Recognition of a DUF4326 domain-containing protein by a minibinder

A surface that mixes nonpolar side chains with exposed backbone poses two chemical problems at once. A partner must fit the side chains closely enough to displace water, and it must replace the hydrogen bonds that water made to any polar groups it covers. The target here, a DUF4326 domain-containing protein, presented such a surface to a 67-residue minibinder. All structures and binding changes described were predicted by computation, not observed in experiments.

Target sequence: MTAPQRIQRRRTKGWRMPEGAVYVGRPTRWGNPWRVDVLPPTRGSVHSWNRVHHVSEDRSIGSFVVPETARRVATSQFYSDLVNDRMSFTLEDVRRDLAGRDLCCWCPPTPLTRGGSVDWLDLRCHAEVLLELANGGDR

Starting binder sequence: EIPDDISENTEEATFSFLDKDGNRVDVKLKREGDRALIIVWLGSEVFILNIAAGMIKLVMDDLKALQ

In silico complex, binder last:
């Protein structure tokens, strides 16, 4: 049995999700509730901002200049919520239902360093968080 | 200029710099435990960030993209 992989979901003709893989994006239960929205520049400004906010609660973490910063912040908050039992599902649910399964999301996979410990602040998609925690990442 | 010594251990900081168009950006940071509140003033806009303290350096790097 090969190690479970992070898969990017694609719109190209003929692409099919591999058998046994799980789509973990919204609106599934596994989705990251922290959404990134691009705020267009206001009149007189040349800067656009990337806002990180909760999809169902009236809460915002803030706005960020670089889109990848916003994605890393949203992912970091997902990790924090999961390990601190603030999600509608638990780490036990993740291990039970997702261990050994390839995990699929629209986001490009975060390049992971082979053989090292996970840099949790570098992860750019909640799918990498789920993959690591489901498969014996730092327990 | 953005100070190069701000980190997750910084309790508070206040500084200003110029964006790429020469506009003044004012920043105030206050850490309370494992969280940090960062306020950014740019022109007539105010951005309020509430982040984990471990992400303070990431946010400082993010603000450099305005320069």
């Amino acid at each position: 049995m090969t190690a479970p992989q992070r898969i990017q979901r694609r719109r190209t003709k003929g692409w099919r999700m591999p058998e046994g893989a799980v789509y973990v994006g919204r609106p599934t239960r596994w989705g990251n509730p922290w959404r990134v929205d691009v705020l267009p520049p206001t009149r007189g400004s040349v800067h656009s901002w990337n806002r990180v906010h909760h999809v169902s609660e009236d809460r915002s973490i803030g706005s960020f200049v670089v889109p990848e910063t916003a994605r890393r912040v949203a992912t970091s908050q997902f990790y924090s919520d999961l390990v601190n039992d603030r999600m509608s599902f638990t780490l036990e649910d993740v291990r039970r239902d997702l261990a050994g399964r390839d995990l699929c999301c629209w986001c490009p996979p975060t390049p992971l360093t082979r053989g090292g410990s996970v840099d949790w602040l570098d992860l750019r998609c909640h799918a990498e968080v789920l993959l690591e925690l489901a498969n014996g990442g730092d327990r | 200029e953005i100070p190069d010594d701000i980190s997750e251990n910084t309790e508070e900081a206040t500084f200003s710099f110029l964006d790429k168009d020469g506009n003044r950006v004012d920043v105030k940071l206050k850490r309370e435990g494992d969280r940090a509140l960062i306020i950014v003033w740019l022109g007539s806009e105010v951005f309020i960030l509430n982040i984990a303290a471990g992400m303070i350096k990431l946010v400082m790097d993010d603000l450099k993209a305005l320069q």

The starting binder, the first incumbent, paired its fourth strand with the target through a backbone hydrogen bond from its Asn50 to target Ile61. Its helix lay across target Phe64 and the loop and helix that follow.

The substitution L58W enlarged a leucine of the binder's helix that rested against target Thr69 and Arg72. For this variant, the interface was predicted to bind far worse than the incumbent's. No reliable bound structure emerged, so it could only be inferred that the indole was too bulky for the space.

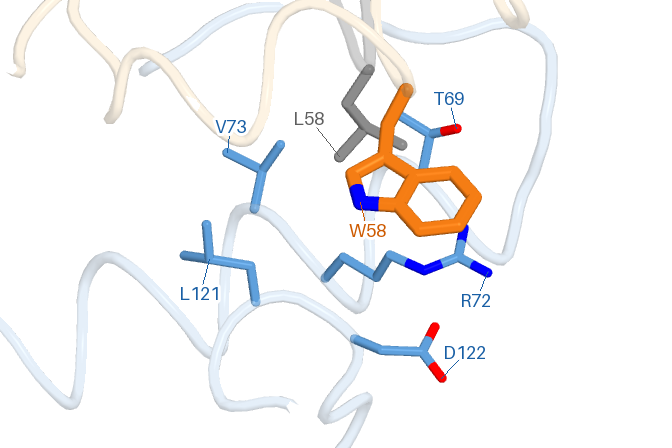
L58W beside target Thr69, Arg72 and Leu121, with the old side chain in gray, the new one in orange and target residues in blue. Here and below, any dashes link polar atoms that lie close in one sampled model; the text follows the consensus of the predictions, so the two can differ.

V59L lengthened the next helix residue, which touched target Phe64. In this variant, predicted recognition of the target was far poorer. The binder could not be placed with confidence; perhaps the fit near the phenyl ring left little room for an extra carbon or a shifted branch.

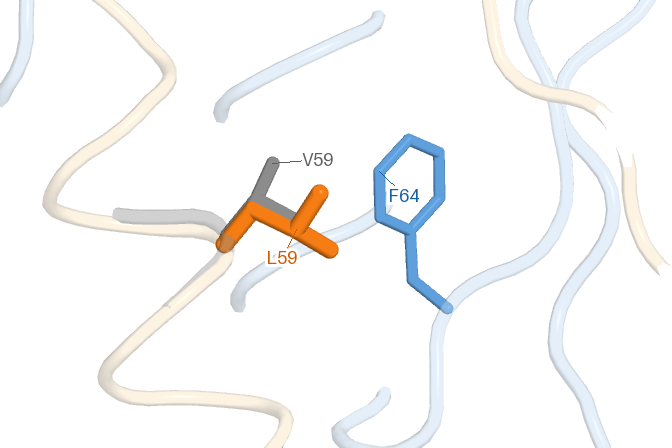
V59L, laid onto the incumbent's pose, with target Phe64.

D62I replaced a helix aspartate that lay against target Phe64, Val65, Val66 and Thr69, hydrogen bonding to the threonine and to the backbone of both valines. Versus the incumbent, the variant was predicted to be much the weaker binder, and its position on the target was uncertain. A carboxylate can accept hydrogen bonds from successive backbone amides, whereas isoleucine would presumably cover them without satisfying them.

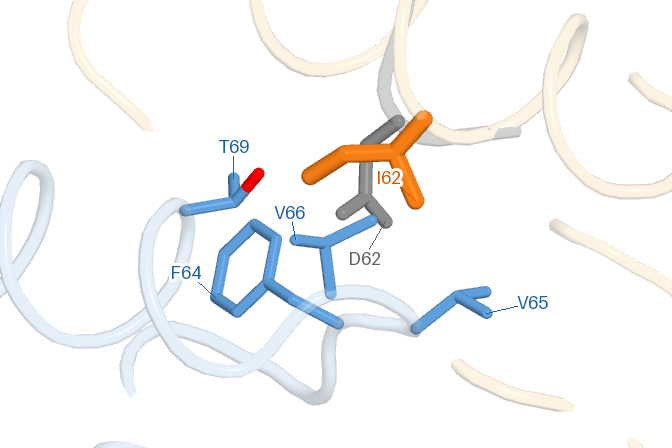
D62I, laid onto the incumbent's pose, with target Phe64, Val65, Val66 and Thr69.

F47M replaced a ring on the binder's fourth strand that contacted target Trp49 and Ser63. Of the two designs, the better predicted binder was the incumbent, by a wide margin. Methionine still reached Trp49 but not Ser63, and binder Val59 lost target Phe64, although binder Glu45 gained a hydrogen bond to Trp49. A flexible chain probably could not replace the broad, rigid face of the ring.

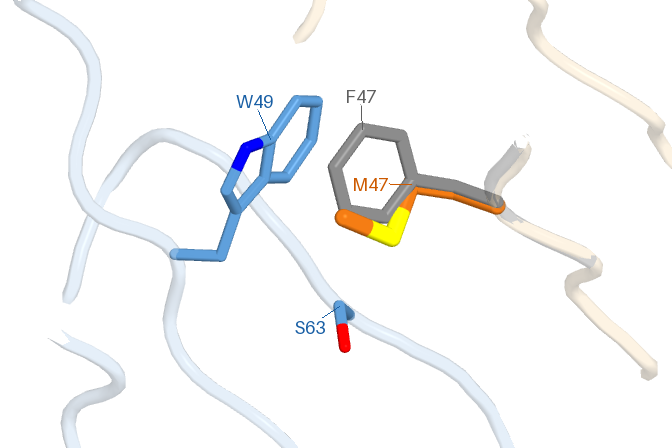
F47M with target Trp49 and Ser63.

K20N and E45T together changed a loop lysine lying against target His47 and a fourth-strand glutamate hydrogen bonded to target Thr42. With both in place, binding was expected to fall steeply relative to the incumbent. The asparagine only grazed His47, the threonine touched Thr42 without the hydrogen bond, and binder Val59 lost target Phe64. Shorter reach at either position could have been responsible.

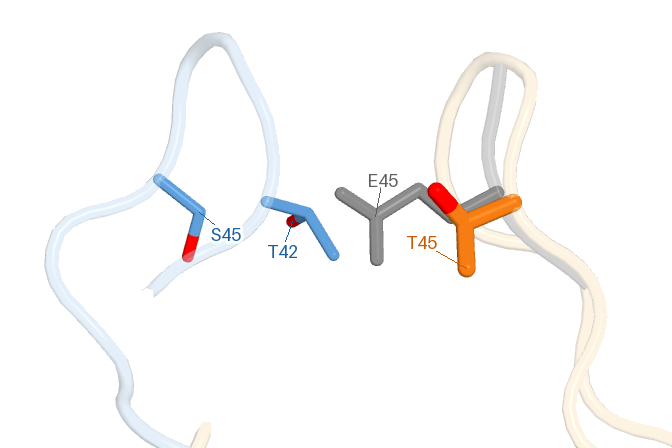
E45T with target Thr42 and Ser45.

L42A trimmed a third-strand leucine at the edge of target His47 and Trp49, while L58R put a charge on the helix position facing target Thr69 and Arg72. When the pair was introduced, modelled binding was greatly weakened and no dependable complex resulted. Repulsion between the arginines was a plausible cause, but so was a cavity left by the alanine.

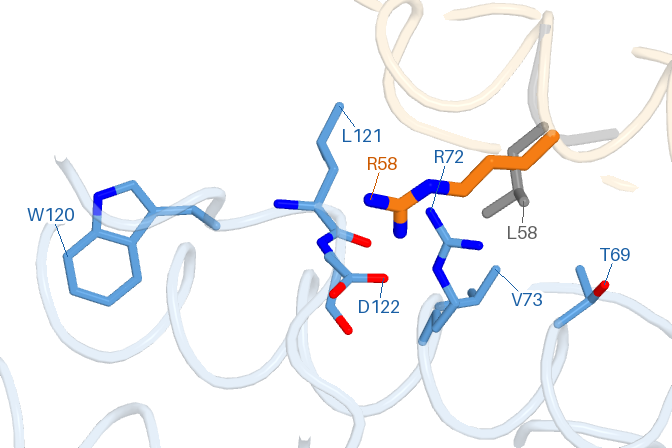
L58R, laid onto the incumbent's pose, with target Thr69, Arg72 and their neighbours.

F47Y added a hydroxyl to the ring on target Trp49 and Ser63, and L66M replaced a helix leucine touching target His47, Trp49 and Val65. For this variant, the computed interface bound far worse, and its geometry was uncertain. Either change might have upset the packing around Trp49.

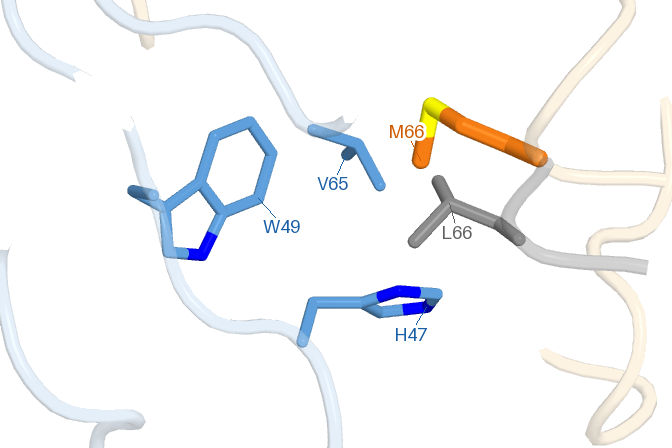
L66M with target His47, Trp49 and Val65.

A36Y enlarged a third-strand alanine that had no persistent contact with the target. In this variant, predicted recognition was much poorer, with no well-defined binding mode. Target contacts did not explain the loss; the large ring may have disturbed the binder's own fold.

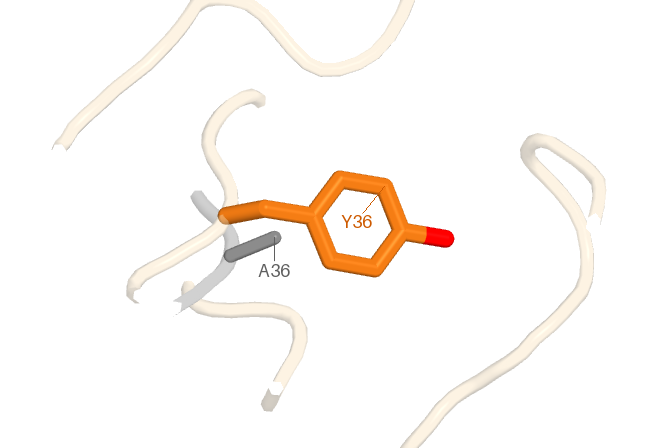
A36Y, with no target residue close enough to be drawn.

M55F replaced a helix methionine touching target Val73, Ser76 and Leu121, and D62M replaced the aspartate bonded to target Val65, Val66 and Thr69. Versus the incumbent, this variant was predicted to be far the weaker binder, and it could not be reliably positioned. Loss of the carboxylate would fit the result of D62I, although the phenylalanine's share could not be separated.

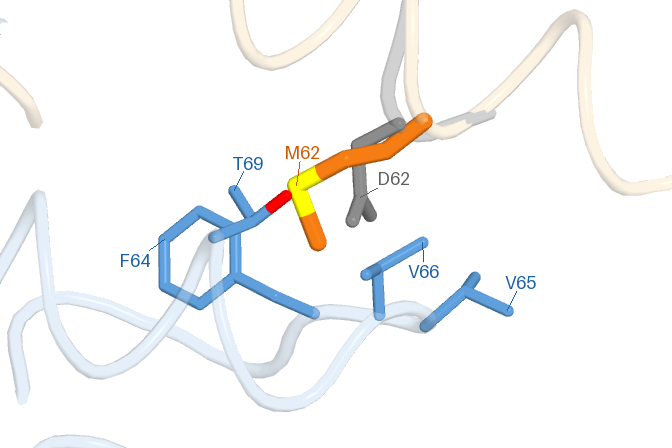
D62M, laid onto the incumbent's pose, with target Phe64, Val65, Val66 and Thr69.

L42I moved the branch point of the leucine that brushed target His47 and Trp49. Of the two designs, the better predicted binder was the incumbent, though by less than in the earlier comparisons. Isoleucine actually made fuller contact with Trp49, so the contacts offered no explanation.

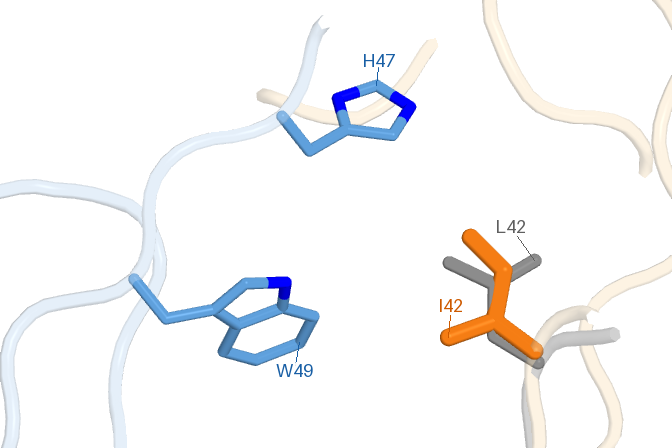
L42I with target His47 and Trp49.

L42N made the same position polar, while M55W enlarged the methionine on target Val73, Ser76 and Leu121. With both present, binding was expected to decrease sharply relative to the incumbent. The asparagine had no lasting target contact, and the tryptophan exchanged Leu121 for target Arg72. Binder Asp19 also lost its hydrogen bond to target His47, and binder Ile51 its contact with target Phe64, suggesting that one or both changes had shifted the interface.

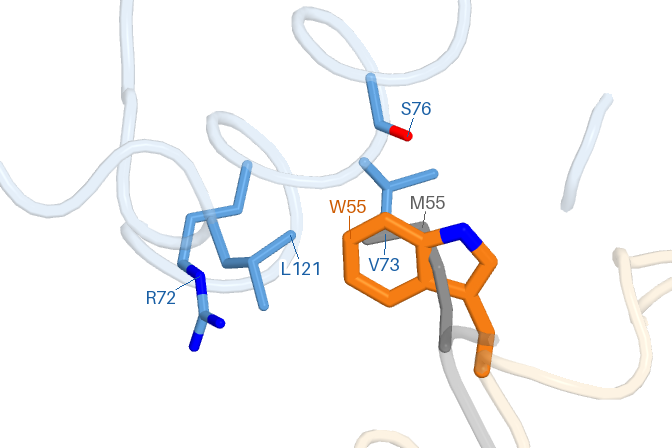
M55W with target Arg72, Val73, Ser76 and Leu121.

D21V replaced a loop aspartate at the fringe of target Val46. When it was introduced, modelled binding was greatly improved, and the variant became the incumbent. The new valine settled against Val46, probably burying nonpolar surface for which a carboxylate had been a poor partner.

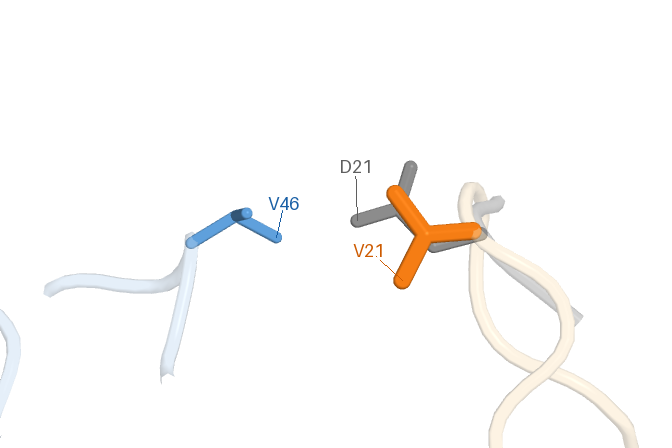
D21V with target Val46.

E12S changed a first-strand glutamate with no regular target contact, and M55S shortened the methionine, which now lay on target Arg72, Val73 and Ser76. For this variant, the interface was predicted to bind far worse than the new incumbent's. Binder Ser12 stayed off the target and Ser55 merely skimmed target Ser76, while binder Phe47 lost target Ser63 and binder Leu58 lost target Thr69. Loss of the methionine's packing was the likelier cause, though it was not tested alone.

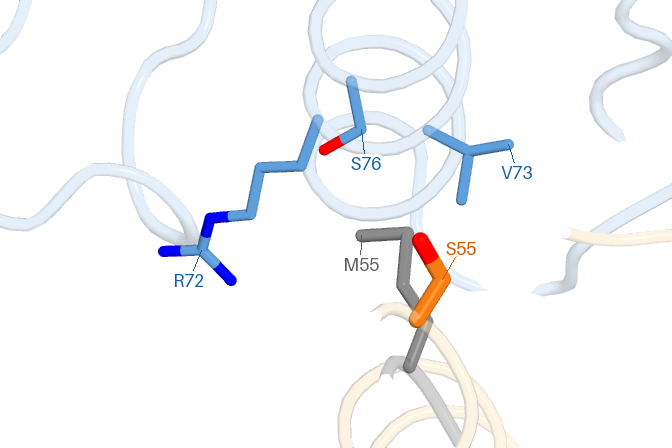
M55S with target Arg72, Val73 and Ser76.

D19S replaced the first-strand aspartate that touched target His47 and hydrogen bonded to it. In this variant, predicted recognition was far poorer. Serine made no consistent contact, presumably because it lacked the reach and charge to hold the imidazole.

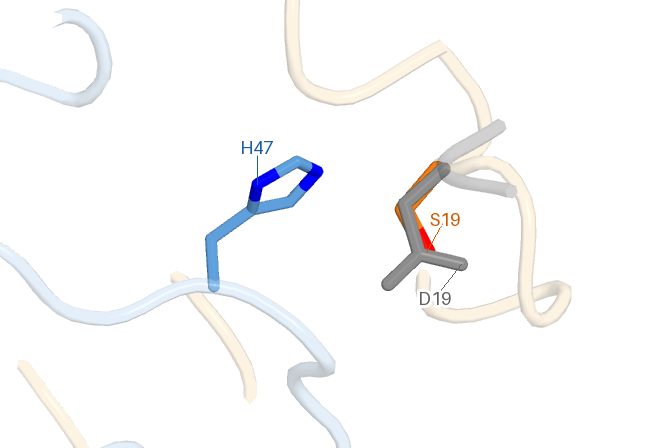
D19S with target His47.

K20Q neutralized the lysine now lying on target Val46 and His47, and L66Y replaced the leucine among target His47, Trp49 and Val65. Versus the incumbent, the variant was expected to be much the weaker binder. No trustworthy complex emerged, leaving crowding by the tyrosine and loss of the lysine both possible explanations.

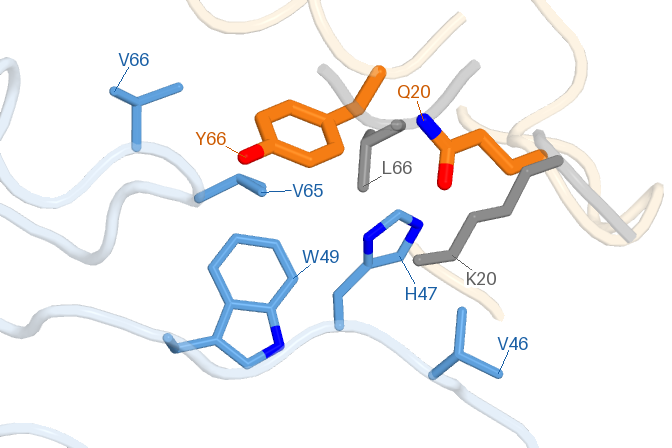
L66Y and K20Q with target Val46, His47, Trp49 and Val65.

L49Q replaced a fourth-strand leucine then touching target Gly62, Ser63 and Phe64, and G54P replaced a helix glycine without a steady target partner. Of the two designs, the better predicted binder was the variant, which became the incumbent. Glutamine kept the Phe64 contact and hydrogen bonded to the Ser63 backbone, while proline met target Leu121. The gain could have come from the satisfied backbone group, the added packing or a stiffer binder chain, so neither substitution could be credited alone.

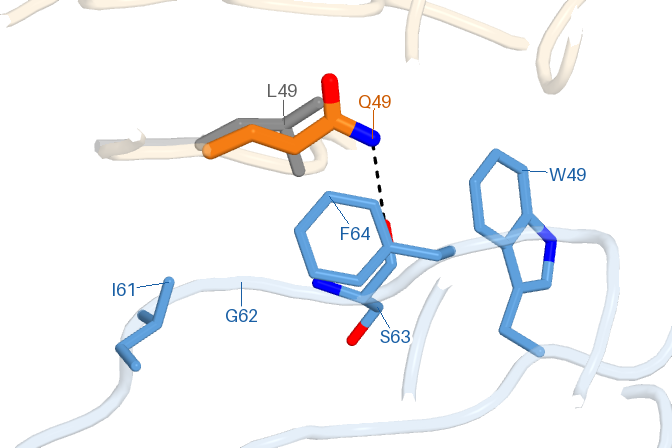
L49Q with target Gly62, Ser63, Phe64 and their neighbours.

I48S changed a fourth-strand isoleucine in glancing contact with target Ile61, Gly62 and Ser63, and L66H changed the leucine on target His47, Trp49 and Val65. With this pair, binding was expected to drop far below the incumbent's, and the bound arrangement was unresolved. Histidine may have suited the largely nonpolar niche poorly, or serine may have destabilized the strand.

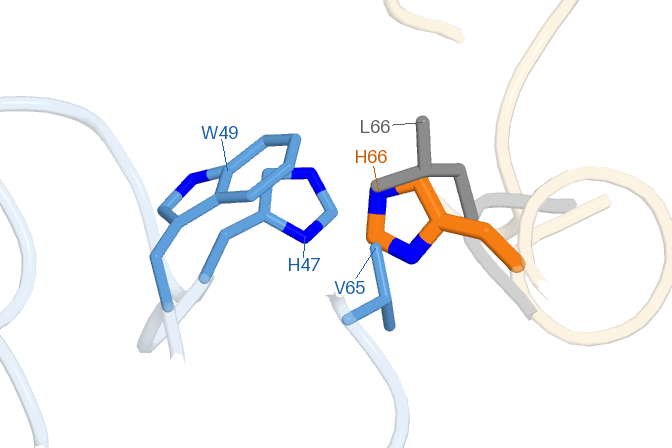
L66H with target His47, Trp49 and Val65.

The best design of the series carried D21V, L49Q and G54P. It was predicted to bind far better than the starting binder, with a confidently modelled interface.

Final binder sequence: EIPDDISENTEEATFSFLDKVGNRVDVKLKREGDRALIIVWLGSEVFIQNIAAPMIKLVMDDLKALQ

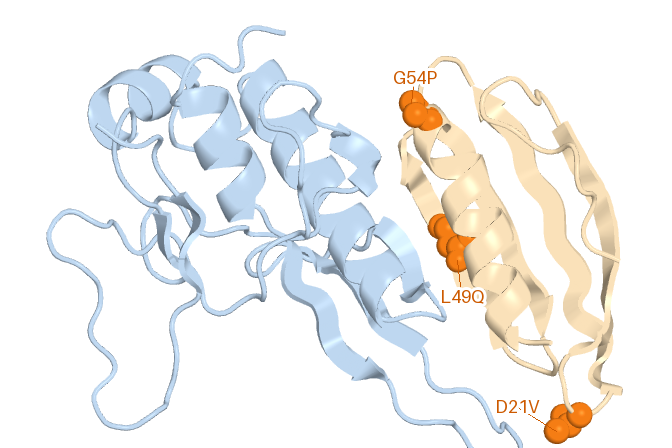
The final complex, with the target in pale blue, the binder in pale orange and the side chains of D21V, L49Q and G54P as orange spheres.

The predictions favored a binder that met the target's polar groups with hydrogen bonds. Binder Asp62 engaged target Thr69 and the backbone of Val65 and Val66, and binder Asp19 held target His47; replacing either alone was very costly. Further bonds joined binder Asn50, Gln49, Glu45 and Arg35 to target Ile61, Ser63, Thr42 and Gln77, respectively, though their separate worth was untested.

Around these bonds, the predictions favored closely sized nonpolar side chains on the binder: Val21 on target Val46, Phe47 and Leu66 on target Trp49, Ile51 and Val59 on target Phe64, Met55 and Leu58 along the target helix bearing Arg72, and Pro54 on target Leu121. They disfavored extra bulk at binder positions 36, 58 and 59, loss of the ring at 47 and, less strongly, isoleucine at 42. Every variant altering binder Lys20, Met55 or Leu66 also fared much worse, although each carried a second substitution.